Mutational analysis of a nanobody against a hemoglobin-like flavoprotein

The starting design was a nanobody (VHH) of 119 residues, modelled against a largely helical site on a hemoglobin-like flavoprotein from Sinimarinibacterium flocculans. The target sequence may represent a single domain of that protein.

Target sequence: MNAEQIRLVRETWKLILPMRAAVAELFYSKLFELEPRLRPLFKSDLERQGEKLIAMLDAAVRGLDHPHVLGPALKDLGQRHVRYGASENDYGTVAVSLLWTLEQSLGAAFTVDARRAWTEAYATIVAMMHSR

Starting design: EVQLLESGGGLVQPGGSLRLSCAASGRTFRNFAMAWFRQAPGKERELVSEIGISGRADYADSVKGRFTISRDNSKNTLYLQMNSLKPEDTAVYYCNAYGVGGFGARDYWGQGTLVTVSS

Predicted starting complex, target first:
Amino acid sequence: MNAEQIRLVRETWKLILPMRAAVAELFYSKLFELEPRLRPLFKSDLERQGEKLIAMLDAAVRGLDHPHVLGPALKDLGQRHVRYGASENDYGTVAVSLLWTLEQSLGAAFTVDARRAWTEAYATIVAMMHSR
Amino acid sequence: EVQLLESGGGLVQPGGSLRLSCAASGRTFRNFAMAWFRQAPGKERELVSEIGISGRADYADSVKGRFTISRDNSKNTLYLQMNSLKPEDTAVYYCNAYGVGGFGARDYWGQGTLVTVSS
């Protein structure tokens, strides 16, 4: 990712934070529409899961220009996902849910450049999770 | 992998209409933002329109109100309806797909279809 893409992600993330609870709810609603088999993993604690999602995204967005700081934590998370049987298709489904949610939440502020920047941000995060 | 093939280009008079199609093959078309770009002779490639995963469309100012982008995920096809065509719309039009494939971002391009607007 280049510096302009990182700036776009951070600028649009600032717009998301005031509505983060609704954004998290929308994300999980779309995720379960796309992949119903994931619903039982979260059914009893979606509010807490939404808070964890937002905290994780906030940390990832802040660390996009410091991959050496983020890499070890994301790699550990990725290894846990492998032990649970997560596949490449699952990360594609998560990407669709995330990008769809940002598109719905940001409206006109989610420009073509912002969409592409968030796609690169997500791909960077996933790559760090699965680096060996 | 996504392969993109444009069609529907041709010669048209000013004020006329054309409909471009882009057939996508490969996995998970619905996972990609789809776009039309164009490149006129001697100019840089420019964004014409993009349609997101949710179906929300964005347009370059120069085509707003005249062009309509749409997608049909059941047919893996992207469309561009071009109305009120002008000579300055003359270009090669490219289909583009951008999204996450596997563990990385993917950027796919078609070969292009020529649109010529001339009296």

Residues are numbered sequentially along each chain, without an antibody numbering scheme. All structures and binding outcomes described here were computational predictions, and none was measured.

In CDR2 of the starting design, Ile53 lay against target Val96 and Leu99, Ser54 hydrogen-bonded to target Glu103 and Gln104, and Arg56 reached the backbone of a target loop. Binder Glu50 formed salt bridges with target Arg115 and Arg116, and binder Asp58 with Arg115. In CDR3, Tyr98 rested on target Arg116, Thr119 and Glu120, Val100 met target Ala95 and Tyr122, and Phe103 lay among target Glu88, Tyr91, Val126 and His130. Asn31 of CDR1 touched target Val96, and framework Leu47 touched target Val112.

1. Ser54Ala, in CDR2, was predicted to increase binding. The alanine gave up the serine's side-chain hydrogen bonds to target Glu103 and Gln104, but nestled against both residues and Trp100 while keeping the backbone bond to Glu103. Binder Ile53 shifted its contact from target Val96 to Trp100, and the backbones of Ile53 and Gly55 gained bonds to target Glu103, although Arg56 lost its bond to target Phe110. A methyl group, which is cheaper to bury than a hydroxyl, may have let the loop settle more closely. This became the best design so far.

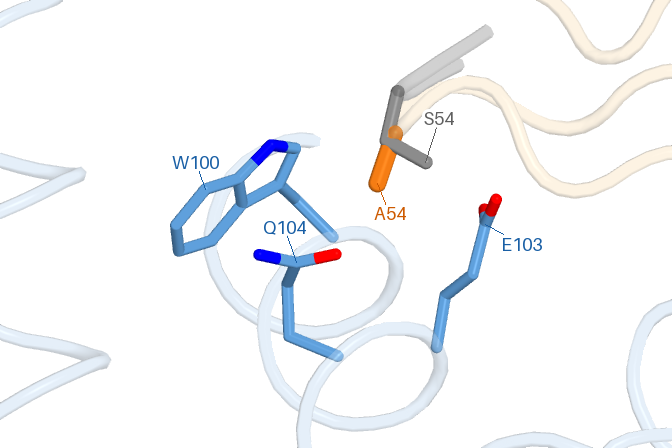
Ser54Ala beside target Trp100, Glu103 and Gln104, with the old side chain in gray, the new one in orange and target residues in blue. These views use one predicted model apiece and draw its polar contacts as dashes; only those that persist from model to model count as bonds in the text.

2. In models of the complex, the variant combining Asn31Arg and Ala54Ser bound less favorably than the best design so far. Arg31, in CDR1, kept the asparagine's contact with target Val96, reached Gly92 and hydrogen-bonded to Asn89. With serine restored, however, binder Gly55 and Arg56 lost their backbone bonds to target Glu103. Given design 1, the serine was a plausible cause, and the arginine's own effect remained unknown. Neither mutation was kept.

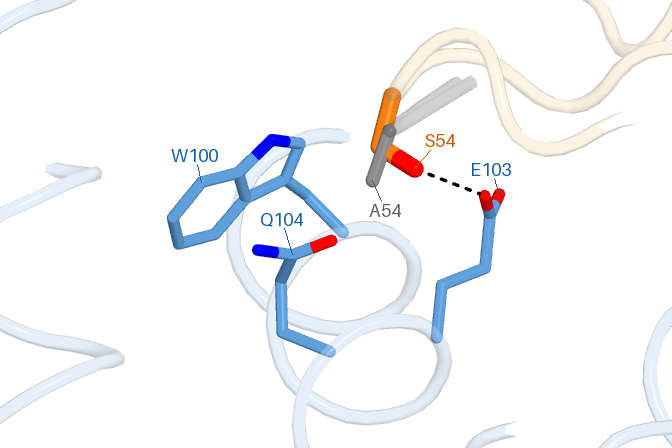
Ala54Ser with target Trp100, Glu103 and Gln104.

3. The Gly52Arg mutation seemed to hurt predicted binding severely. This CDR2 glycine had only grazed target Glu103 and Arg115. Arginine formed a salt bridge with Glu103 and a hydrogen bond to the target's Phe110 backbone, but brought its positive charge close to Arg115. Binder Ile53 also lost its contacts with target Leu99 and Trp100 and its backbone bond to Glu103. The added side chain probably displaced the loop, and glycine was retained.

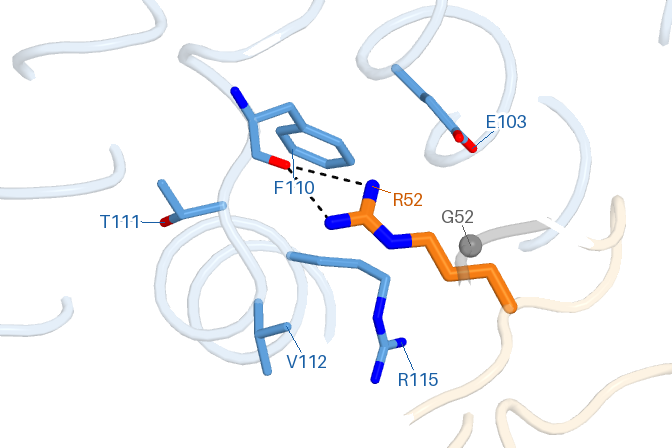
Gly52Arg with target Glu103, Phe110, Val112 and Arg115.

4. Relative to the best design so far, Ala54Ser together with Phe103Leu was predicted to disfavor complex formation strongly. Leucine at this CDR3 position still touched target Val126 and His130, but no longer reached Glu88 or Tyr91 as the aromatic ring had. Serine again came with a loss of CDR2 backbone bonds to target Glu103. Both regions thus appeared to fit less well, though their shares of the loss could not be separated. The pair was discarded.

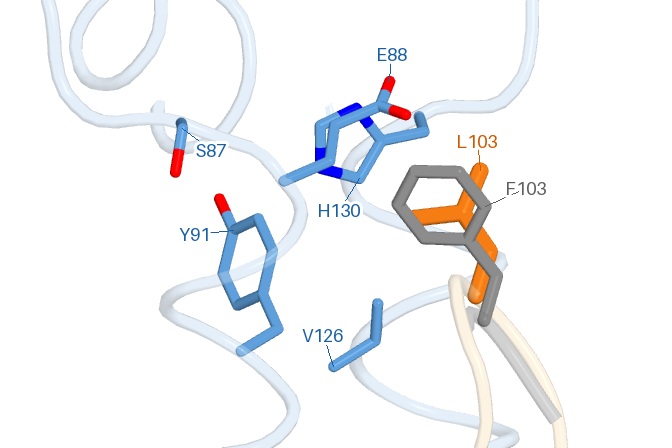
Phe103Leu with target Glu88, Tyr91, Val126 and His130.

5. With Asp58Pro, in CDR2, predicted binding stayed about level. The aspartate's salt bridge with target Arg115 disappeared, and proline made only a glancing contact with target Val112. The bridge therefore seemed dispensable, perhaps because a charge pair gains little over the interactions each partner can make with water. The mutation was not carried forward.

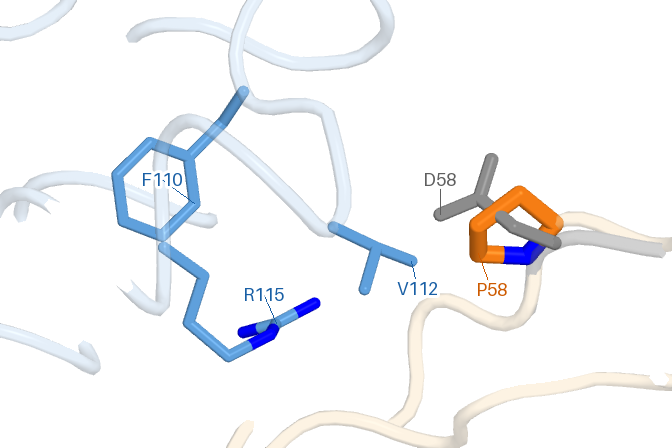
Asp58Pro with target Phe110, Val112 and Arg115.

6. In the modelled complex, the variant carrying Arg27Leu and Phe103Tyr bound more favorably than the best design so far. Position 27, in CDR1, had no persistent contact with the target as either residue. Tyr103 kept the phenylalanine's contacts with target Glu88, Tyr91, Val126 and His130, and binder Ile53 regained target Val96. A hydroxyl-bearing ring could suit this partly polar patch, but the contacts did not clearly explain the gain, and neither mutation was tested alone. Both were carried forward.

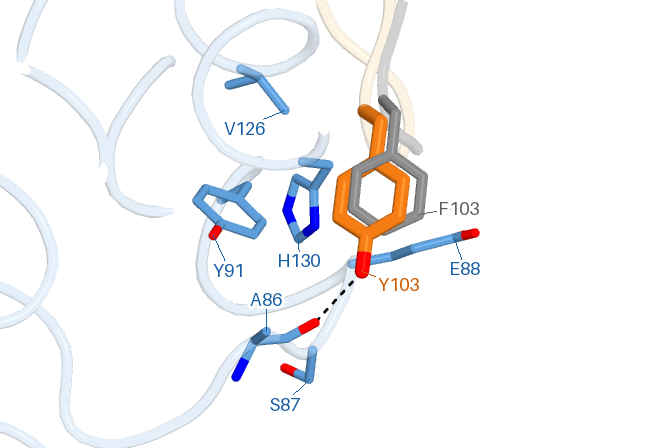
Phe103Tyr with target Glu88, Tyr91, Val126 and His130.

7. The Asp107Leu mutation appeared to do great harm to predicted binding. The CDR3 aspartate had only brushed target Arg116, yet the leucine variant could not be placed reliably on the target. So light a contact did not explain the result, although a hydrophobic side chain here might have disturbed the conformation of CDR3. Aspartate was retained.

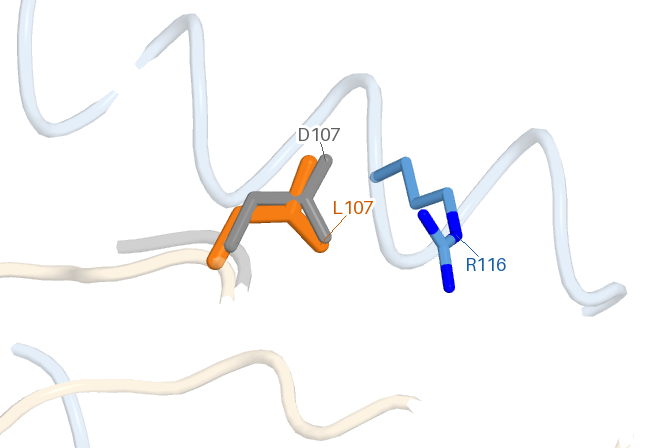
Asp107Leu near target Arg116, with the variant superimposed on the earlier design's pose.

8. Compared with the best design so far, Glu50Met combined with Ile53Phe was predicted to make complex formation much less favorable. Met50 touched target Val112 and Arg115 but could not replace the glutamate's salt bridges with Arg115 and Arg116. Phe53 kept the isoleucine's contacts with target Val96, Leu99 and Trp100, while binder Ala33 lost touch with target Arg115 and binder Arg56 with target Gly107 and Ala108. Either the missing charge or the bulkier ring could have been responsible, and neither CDR2 mutation was kept.

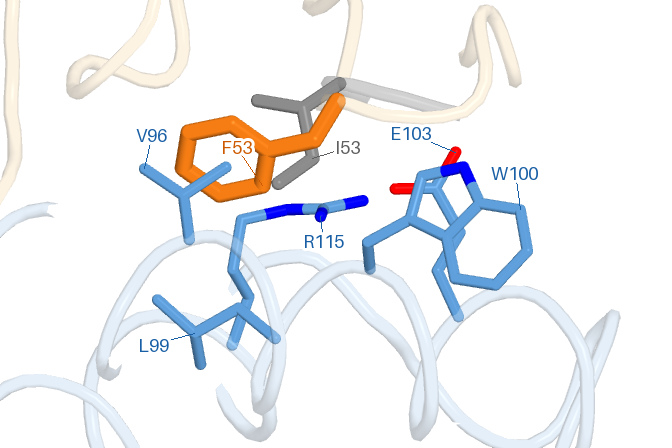
Ile53Phe with target Val96, Leu99, Trp100 and Glu103.

9. For Glu50Trp, predicted binding fell sharply. No dependable binding arrangement emerged, so the tryptophan's contacts could not be described. The mutation replaced an acid facing target Arg115 and Arg116 with a large neutral ring. Taken with design 8, this suggested a need for negative charge at position 50, although crowding may also have contributed. Glutamate was retained.

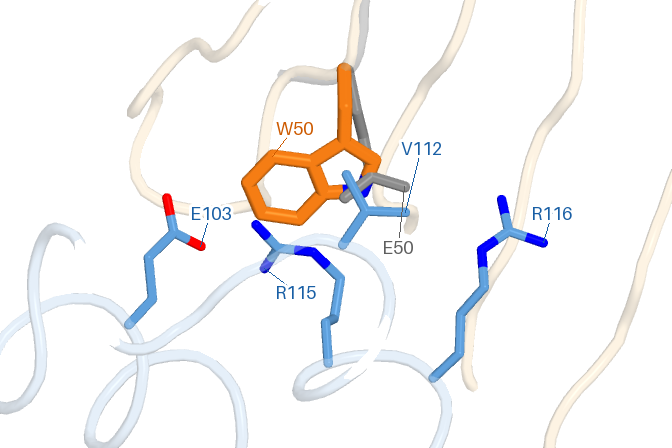
Glu50Trp with target Glu103, Val112, Arg115 and Arg116, the variant superimposed on the earlier design's pose.

10. In models with the target, the Gly55Tyr variant bound about as favorably as the best design so far. Both residues hydrogen-bonded to target Glu103 through the CDR2 backbone, and the ring added no contact. The side chain presumably pointed away from the interface, where its size mattered little. The mutation was not adopted.

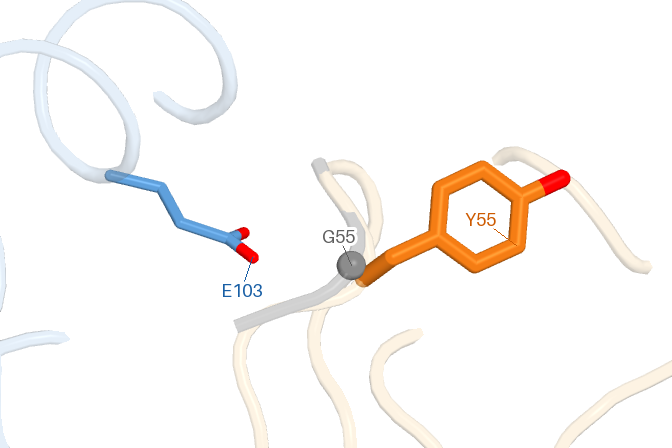
Gly55Tyr beside target Glu103.

11. The Gly101Glu mutation seemed to help predicted binding. Neither residue at this CDR3 position made a lasting contact with the target, but the neighboring Gly102 gained a backbone hydrogen bond to target Tyr122. The benefit was probably indirect: replacing a flexible glycine may have biased the loop toward a shape that permitted this bond. The result did not establish a need for the negative charge itself. This became the best design so far.

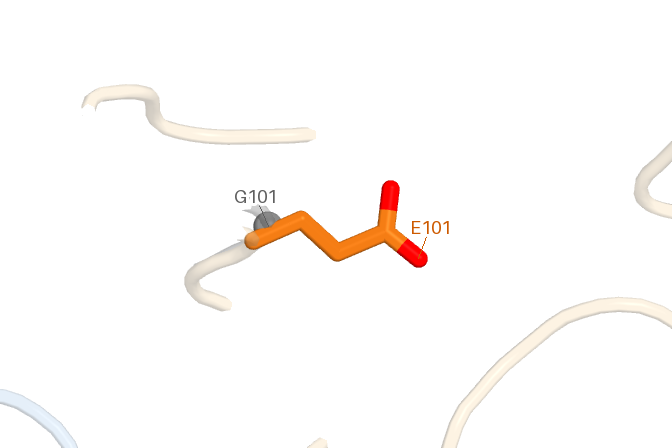
Gly101Glu, with no target residue close enough to be drawn.

12. Relative to the best design so far, Gly52Asn appeared to disfavor the modelled complex strongly. Asparagine hydrogen-bonded to target Glu103 and leaned on Arg115, and binder Arg56 gained a salt bridge with the same glutamate. However, binder Ile53 and Ala54 lost their backbone bonds to it. Since this smaller, neutral residue also fared badly, charge repulsion was unlikely to be the whole explanation for design 3. Position 52 seemed to lack room for either side chain, and glycine was kept.

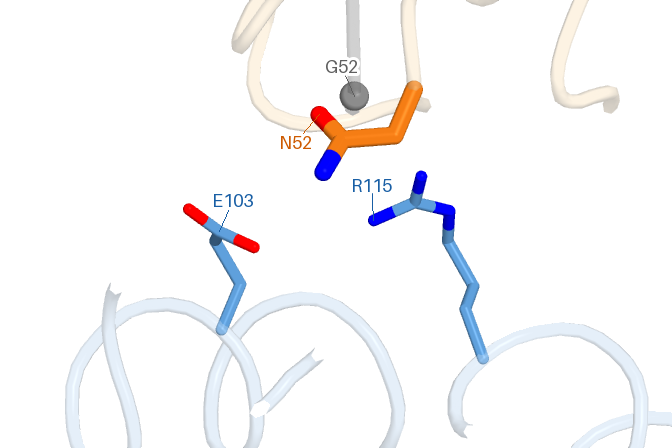
Gly52Asn with target Glu103 and Arg115.

13. With Tyr98Arg, predicted binding dropped steeply. The CDR3 tyrosine had lain across target Arg116 and Thr119 and hydrogen-bonded to Glu120, whereas the arginine variant yielded no trustworthy placement. Arginine could in principle pair with Glu120, but it removed the aromatic surface and would have put positive charge near Arg116, either of which might account for the loss. Tyrosine was retained.

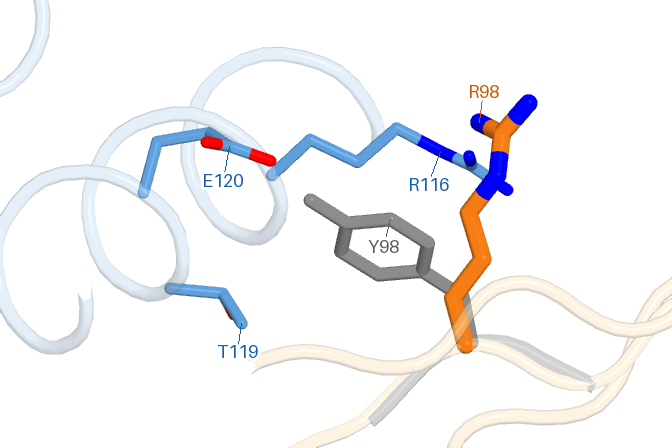
Tyr98Arg with target Arg116, Thr119 and Glu120, the variant superimposed on the earlier design's pose.

14. In the predicted complex, the Asp107Ser variant bound about as well as the best design so far. Serine lost the aspartate's marginal contact with target Arg116, while binder Asp58 gained one with target Val112. The negative charge at position 107 therefore seemed unnecessary, and the result of design 7 more likely reflected leucine's shape or hydrophobicity. The serine was not carried forward.

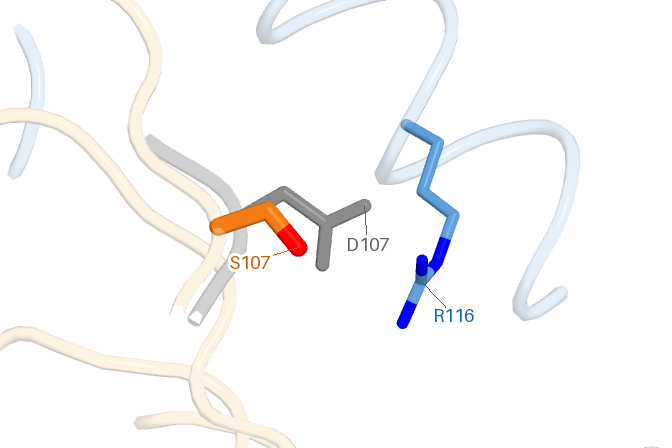
Asp107Ser near target Arg116.

15. The combination of Gly55Asn and Val100Leu seemed to hurt predicted binding. Asn55 preserved the backbone bond to target Glu103. In CDR3, Leu100 added target Thr119 to the valine's contacts with Ala95 and Tyr122, but binder Gly102 lost its bond to Tyr122. Because position 55 had tolerated tyrosine, a shift of CDR3 by the longer leucine was the likelier cause, although this was not isolated. Both mutations were discarded.

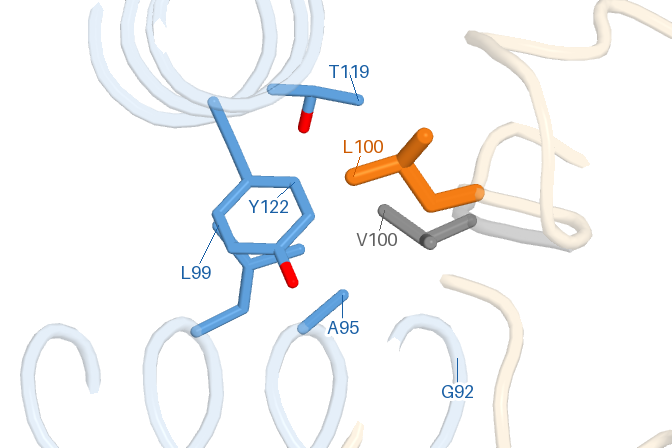
Val100Leu with target Ala95, Leu99, Thr119 and Tyr122.

16. Compared with the best design so far, Asn96His was predicted to leave complex formation essentially unaffected. The CDR3 asparagine had hydrogen-bonded to target Arg116, which histidine only skimmed. That bond apparently contributed little, possibly because binder Tyr98 already engaged the same arginine. Asparagine was kept.

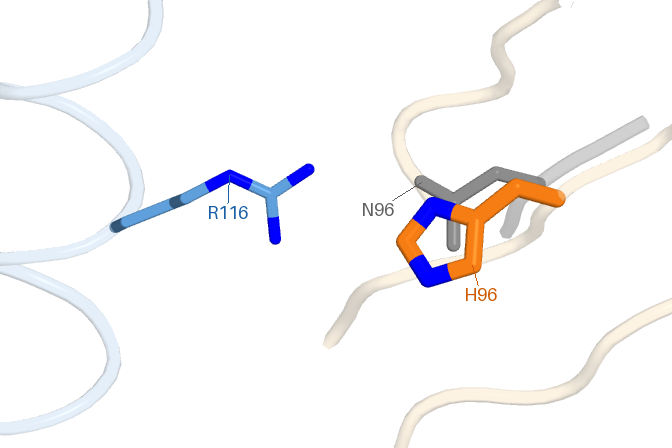
Asn96His beside target Arg116.

17. For Gly102Arg, predicted binding went down. Arginine formed a salt bridge with target Glu88, but the glycine's backbone hydrogen bond to target Tyr122 was lost. As in design 15, the loss of this bond accompanied a poorer outcome, suggesting that the shape of CDR3 mattered more than an added charge pair. The mutation was not kept.

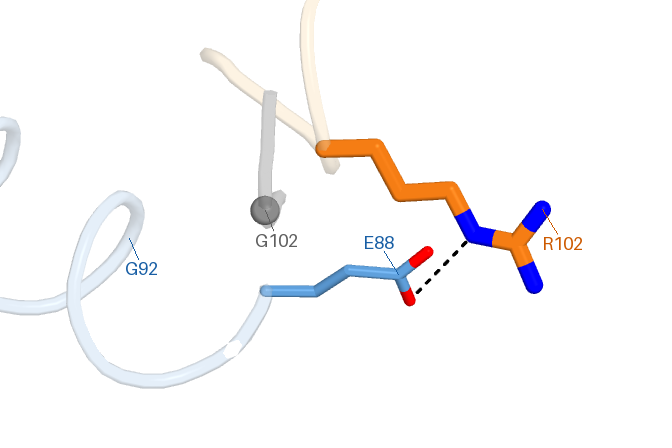
Gly102Arg with target Glu88 and Gly92.

The best design overall was design 11, which carried Arg27Leu, Ser54Ala, Gly101Glu and Phe103Tyr. It was predicted to bind far more favorably than the starting design, and its interface was modelled with confidence.

Final design: EVQLLESGGGLVQPGGSLRLSCAASGLTFRNFAMAWFRQAPGKERELVSEIGIAGRADYADSVKGRFTISRDNSKNTLYLQMNSLKPEDTAVYYCNAYGVEGYGARDYWGQGTLVTVSS

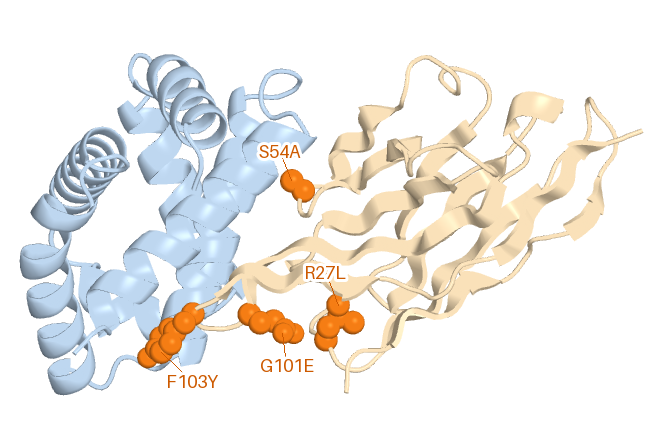
The whole final complex, with the target in pale blue, the binder in pale orange and the side chains that differ from the start as orange spheres.

Taken together, the predictions favored a binder whose CDR2 backbone hydrogen-bonded closely to target Glu103, with glycine at position 52, alanine rather than serine at 54, and the hydrophobic Ile53 against target Val96, Leu99 and Trp100. They favored the acidic Glu50 facing target Arg115, and Tyr98 across target Arg116, Thr119 and Glu120. Further along CDR3, the preferred arrangement was a compact valine at 100, glutamate rather than glycine at 101, glycine at 102 bonding to target Tyr122, and an aromatic ring at 103 spanning target Tyr91, Val126 and His130. Binder positions 55, 58 and 96 tolerated substitution without benefit, and 107 accepted a small polar residue. The predictions argued against hydrophobic replacements at 50, leucine at 107, arginine at 98, and side chains at 52 or 102 that gained polar contacts at the expense of the loops' backbone hydrogen bonds.